A glutamate flanked by other acidic side chains marks the helical face of FlgN examined here. The target was this flagellar export chaperone from Alicyclobacillus, possibly a single domain of it, and the binder was a nanobody whose starting model placed an arginine against that glutamate. All structures and binding effects described here were computed, and none was measured.

Target sequence: MQATARHLLDVLKETLSHQERIRDLMVKHKQLLIDGKDLDALAVIKEIEEHSQVVVECERDRQAAVVEIAQNSEIEPDSLTVHNLLELPQLLSVREELTTTTTQLRKVLQEIILLRDEVEVLAQHAKAYSDMMLAAFHTAVSKPSNYGGSKSINAAFLSIRT

Starting nanobody: QVQLVESGGGLVRPGGSLRLSCAASGSISDSYRPGWYRQAPGKQRELVARITSYGITFYADSVKGRFTISRDNAKNAVYLQMNSLKPEDTAVYYCNARNYLDPDEQYWGQGTQVTVSS

Residues were numbered sequentially along each chain rather than by an antibody scheme. Each variant was made from the running best and compared with it.

## Variant 1: position 101

The first edit, p.Leu101Lys, replaced a CDR3 leucine that only grazed the target's Arg60. It was expected to reduce affinity sharply. The variant could not be placed reliably on FlgN. A new positive charge near Arg60 might have been unfavourable in this version of the loop, but so marginal a contact explained little.

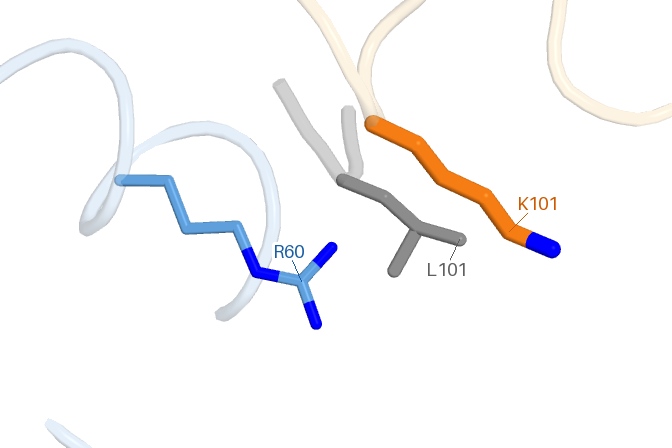
The p.Leu101Lys edit beside target Arg60, with the old side chain in gray, the new one in orange and the target in blue. Each close-up shows one of several predicted models, with close polar atoms joined by dashes; the text goes by what most predictions agree on, which may be fewer bonds.

## Variant 2: position 33

The binder's Arg33, in CDR1, formed salt bridges with the target's Glu14, Asp61 and the central glutamate, Glu57, against which it also packed. The edit p.Arg33Asn was expected to reduce affinity greatly, and no dependable binding mode emerged. Asparagine is short and neutral, so it probably could neither span these carboxylates nor offset their charge.

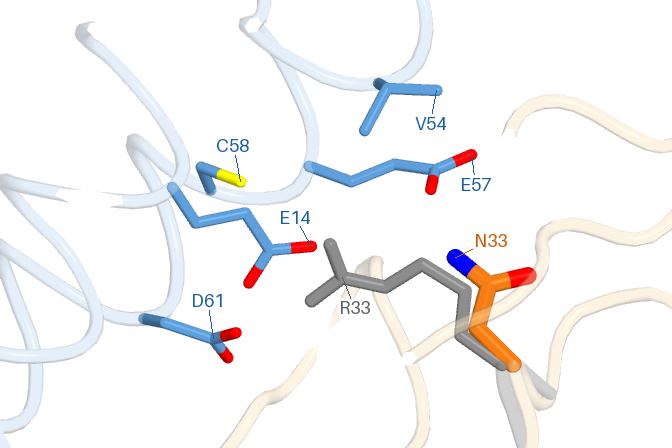
The p.Arg33Asn edit, overlaid on the earlier pose, with target Glu14, Val54, Glu57, Cys58 and Asp61.

## Variant 3: positions 50 and 101

In p.Arg50Tyr + p.Leu101Tyr, aromatic rings replaced the CDR2 arginine that paired with target Glu14 and the leucine at the edge of target Arg60. A large reduction in affinity was expected. The complex became uncertain, perhaps through crowding or the lost charge pair, although the effects of the two edits could not be separated.

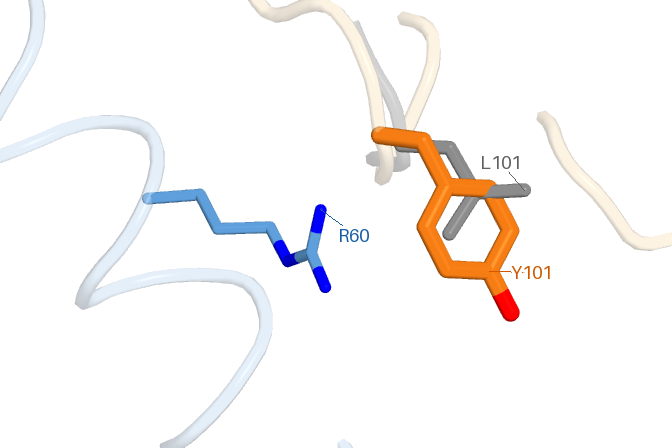
The p.Leu101Tyr edit, overlaid on the earlier pose, near target Arg60.

## Variant 4: position 100

Tyr100 in the binder's CDR3 lay against target Glu57. The edit p.Tyr100Ser was expected to enhance affinity, and this variant became the running best. Serine kept the packing on Glu57, while a backbone hydrogen bond formed with target Arg60. The smaller side chain may have let the loop settle closer to the helix.

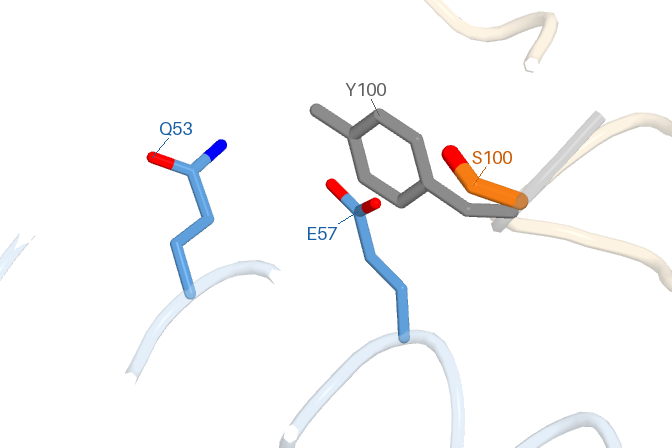
The p.Tyr100Ser edit with target Gln53 and Glu57.

## Variant 5: position 101

The edit p.Leu101Lys was now made beside Ser100, again replacing a leucine in slight contact with target Arg60. Here it was expected to enhance affinity, and it was carried forward. Lysine also only brushed Arg60, and a salt bridge between the binder's framework Glu46 and target Arg6 was lost, so the contacts did not explain the gain. Added positive charge may have suited the acidic surface, but the contrast with variant 1 showed that its predicted effect depended on the neighbouring residue.

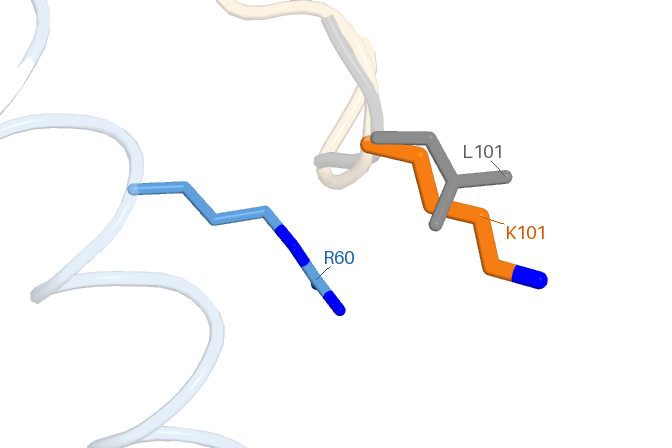
The p.Leu101Lys edit next to target Arg60.

## Variant 6: position 103

The CDR3 residue Pro103 rested on the target's Arg60, Asp61 and Ala64. With p.Pro103Tyr, affinity was expected to fall steeply. Tyrosine packed on Glu57, Arg60 and Asp61 but no longer on Ala64, and the binder's Tyr54 lost its packing on target Gln53 and Val54. Replacing a compact, rigid residue with a large ring probably shifted the nanobody enough to disturb CDR2.

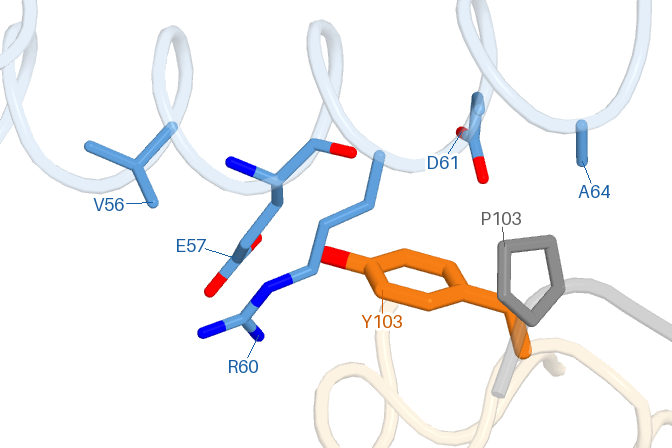
The p.Pro103Tyr edit with target Val56, Glu57, Arg60, Asp61 and Ala64.

## Variant 7: positions 56 and 100

The pair p.Ile56Phe + p.Ser100Asp altered a CDR2 isoleucine packed on target Glu50, His51 and Val54, and the serine that by now both packed on and hydrogen-bonded to target Glu57. Together they were expected to reduce affinity severely, leaving no trustworthy model of the complex. Phenylalanine may have been too bulky, or aspartate may have been repelled by Glu57; neither was tested alone.

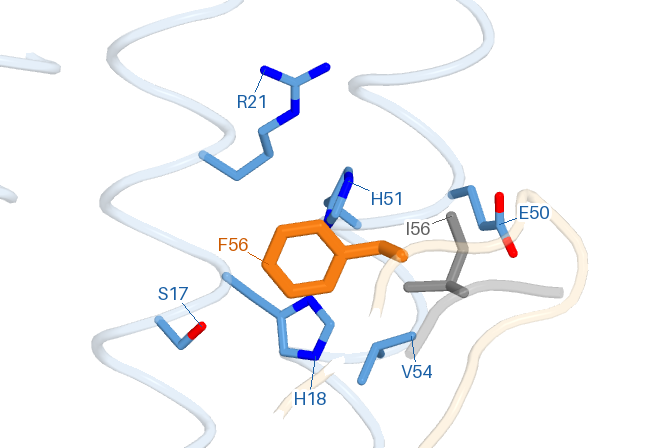
The p.Ile56Phe edit with target Ser17, His18, Arg21, Glu50, His51 and Val54.

## Variant 8: positions 33 and 103

In p.Arg33Leu + p.Pro103Leu, leucines replaced the arginine bridging target Glu14, Glu57 and Asp61 and the proline lying on target Arg60, Asp61 and Ala64. Affinity was expected to drop heavily, and the binding mode was unresolved. Leucine cannot pair with carboxylates and lacks proline's backbone constraint. Since single edits at both positions had been costly, either could have been responsible.

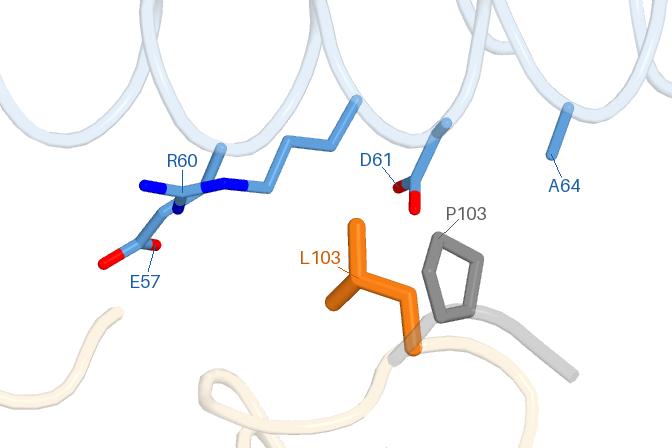
The p.Pro103Leu edit, overlaid on the earlier pose, with target Glu57, Arg60, Asp61 and Ala64.

## Variant 9: position 50

The edit p.Arg50Gln put a neutral amide in place of the binder arginine paired with target Glu14. The expected reduction in affinity was large, and the nanobody found no well-defined position. Losing the salt bridge may have contributed, but this variant could not distinguish a need for charge from a poor fit of glutamine itself.

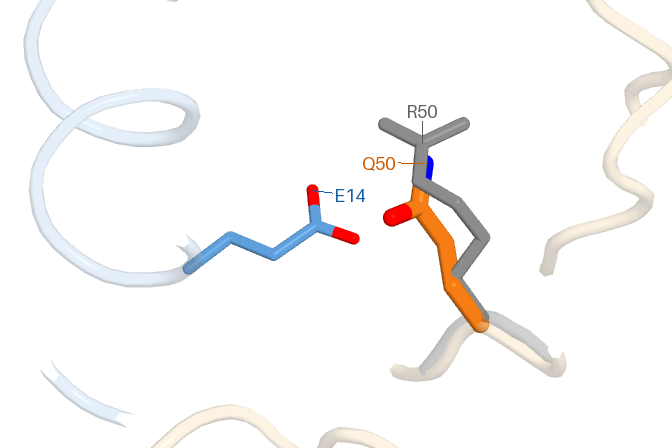
The p.Arg50Gln edit, overlaid on the earlier pose, facing target Glu14.

## Variant 10: position 98

Arg98 in CDR3 made only glancing contact with the target's His7 and Asp61. The edit p.Arg98His was expected to leave affinity essentially unchanged and was not retained. Histidine packed on Asp61 and hydrogen-bonded to it, and the salt bridge from binder Glu46 to target Arg6 returned. These gains may have been offset by the loss of positive charge near an acidic surface.

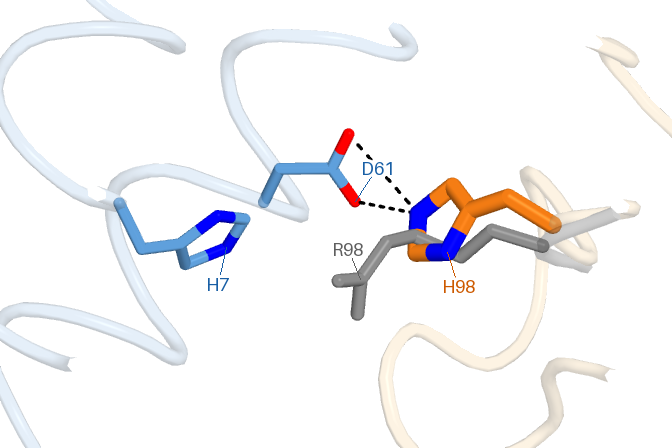
The p.Arg98His edit with target His7 and Asp61.

## Variant 11: positions 57 and 58

The edits p.Thr57His + p.Phe58Glu changed adjacent CDR2 residues: a threonine that skimmed target His18 and a phenylalanine spread over target Lys13, Glu14 and Ser17. This combination was expected to reduce affinity markedly, and it gave no credible bound arrangement. Exchanging a flat ring for a carboxylate beside Glu14 was a plausible cause, though the histidine could not be excluded.

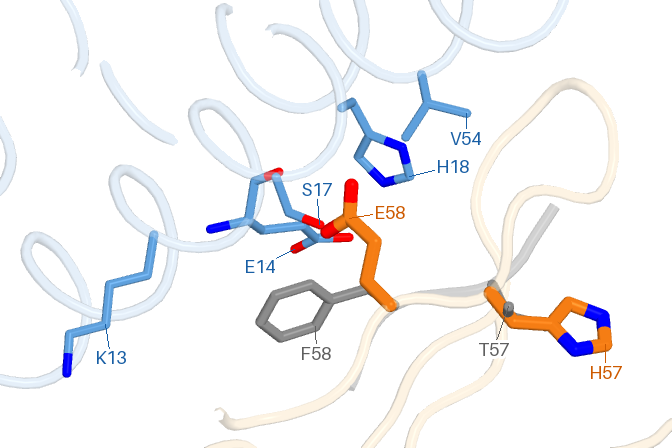
The p.Thr57His + p.Phe58Glu edits, overlaid on the earlier pose, with target Lys13, Glu14, Ser17, His18 and Val54.

## Variant 12: position 50

With p.Arg50Asn, a shorter amide replaced the binder arginine that formed a salt bridge with target Glu14. Little change in affinity was expected, and the running best stood. Asparagine hydrogen-bonded to Glu14; elsewhere, binder Glu46 regained target Arg6, while binder Arg33 stopped packing on target Glu57. A neutral donor could apparently substitute for the charge, although the contacts did not reveal why glutamine had fared so differently.

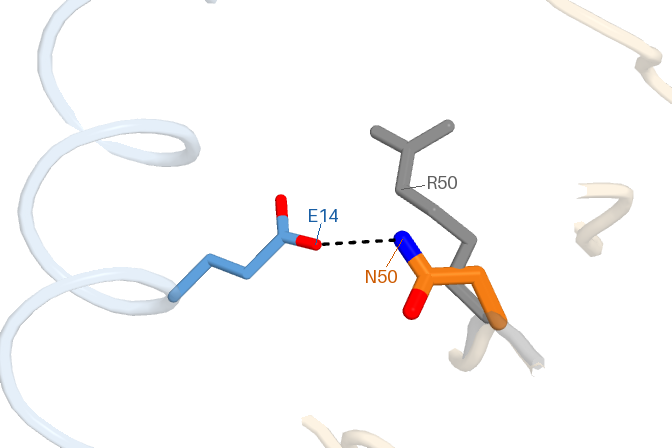
The p.Arg50Asn edit facing target Glu14.

## Variant 13: position 56

The binder's Ile56, seated on target Glu50, His51 and Val54, was changed by p.Ile56Lys. Affinity was expected to be much reduced, and the placement of the nanobody became unreliable. Although Glu50 offered lysine a possible partner, this spot seemed to favour a compact hydrophobic side chain against Val54.

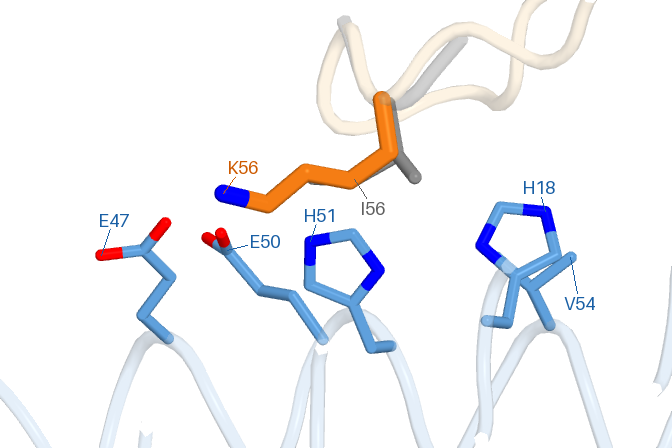
The p.Ile56Lys edit, overlaid on the earlier pose, with target His18, Glu47, Glu50, His51 and Val54.

## Variant 14: positions 34 and 58

The pair p.Pro34Leu + p.Phe58Tyr replaced a CDR1 proline with no persistent target contact and the ring covering target Lys13, Glu14 and Ser17. An enhancement of affinity was expected, so both edits entered the running best. Leu34 also lacked lasting contact, and Tyr58 kept the same partners. Binder Glu46 paired with target Arg6, Arg50 added packing on Glu14 and Thr52 packed on Val54, while Arg33 lost its salt bridge to Glu14. This suggested a small reseating of the interface, attributable to neither edit alone.

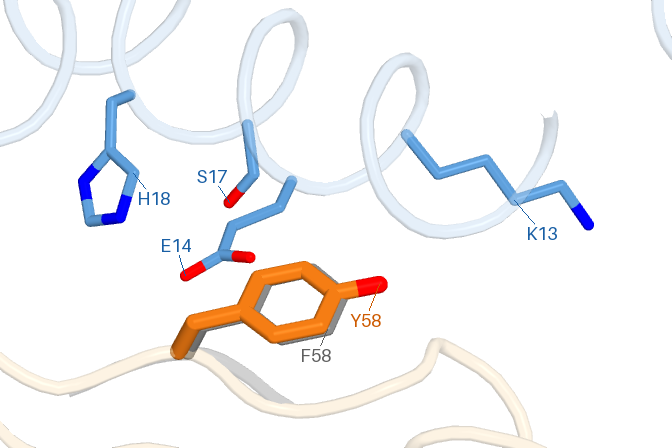
The p.Phe58Tyr edit with target Lys13, Glu14, Ser17 and His18.

## Variant 15: positions 98 and 100

In p.Arg98Tyr + p.Ser100Gly, the binder gave up the arginine at the fringe of target His7 and Asp61 and the serine that packed on and hydrogen-bonded to target Glu57. The pair was expected to reduce affinity and was set aside. Tyr98 packed on and hydrogen-bonded to Asp61, while Gly100 made a backbone hydrogen bond to target Arg60 but lost Glu57. Binder Arg33 recovered Glu14, yet the Glu46, Arg50 and Thr52 contacts gained in variant 14 disappeared. Those losses and the missing serine hydroxyl may have outweighed the new bonds.

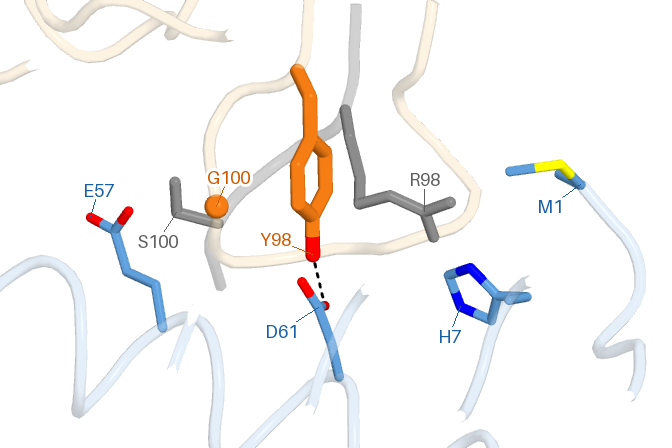
The p.Arg98Tyr + p.Ser100Gly edits with target Met1, His7, Glu57 and Asp61.

## The resulting design and its site

Variant 14 was the best design overall, carrying p.Pro34Leu + p.Phe58Tyr + p.Tyr100Ser + p.Leu101Lys. Its interface was confidently modelled, and it was expected to have much higher affinity than the starting nanobody.

Final nanobody: QVQLVESGGGLVRPGGSLRLSCAASGSISDSYRLGWYRQAPGKQRELVARITSYGITYYADSVKGRFTISRDNAKNAVYLQMNSLKPEDTAVYYCNARNSKDPDEQYWGQGTQVTVSS

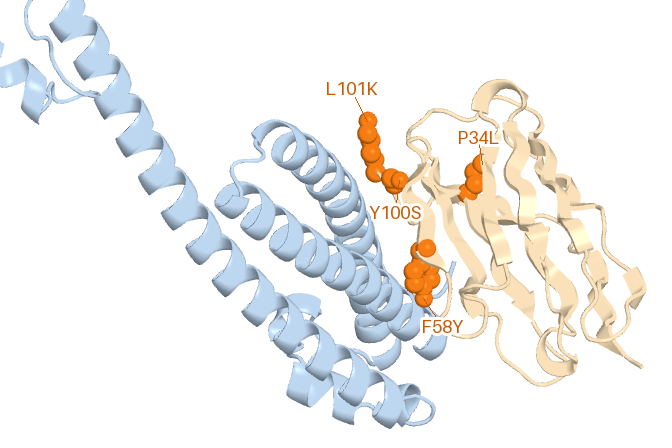
The final complex, with the target in pale blue, the binder in pale orange and side chains that differed from the start as orange spheres.

The predictions favoured a binder that met the target's acidic residues with positive charge or hydrogen-bond donors: arginine at binder position 33 for Glu57 and Asp61, arginine or asparagine at 50 for Glu14, and serine at 100 for Glu57. Around these, they favoured isoleucine at 56 on target Val54, an aromatic ring at 58 across Lys13, Glu14 and Ser17, and proline at 103 against Arg60, Asp61 and Ala64. The binder's Tyr54 on Glu50, Gln53 and Val54, Leu47 on Asp10 and Glu46 on Arg6 completed the main modelled contacts but were never edited.

The predictions disfavoured removing Arg33, placing glutamine at 50 or lysine at 56, and enlarging position 103. Acidic residues at 58 or 100 also looked unfavourable, though each was tested only alongside another edit. Lysine at 101 was favoured beside serine at 100, but not beside tyrosine.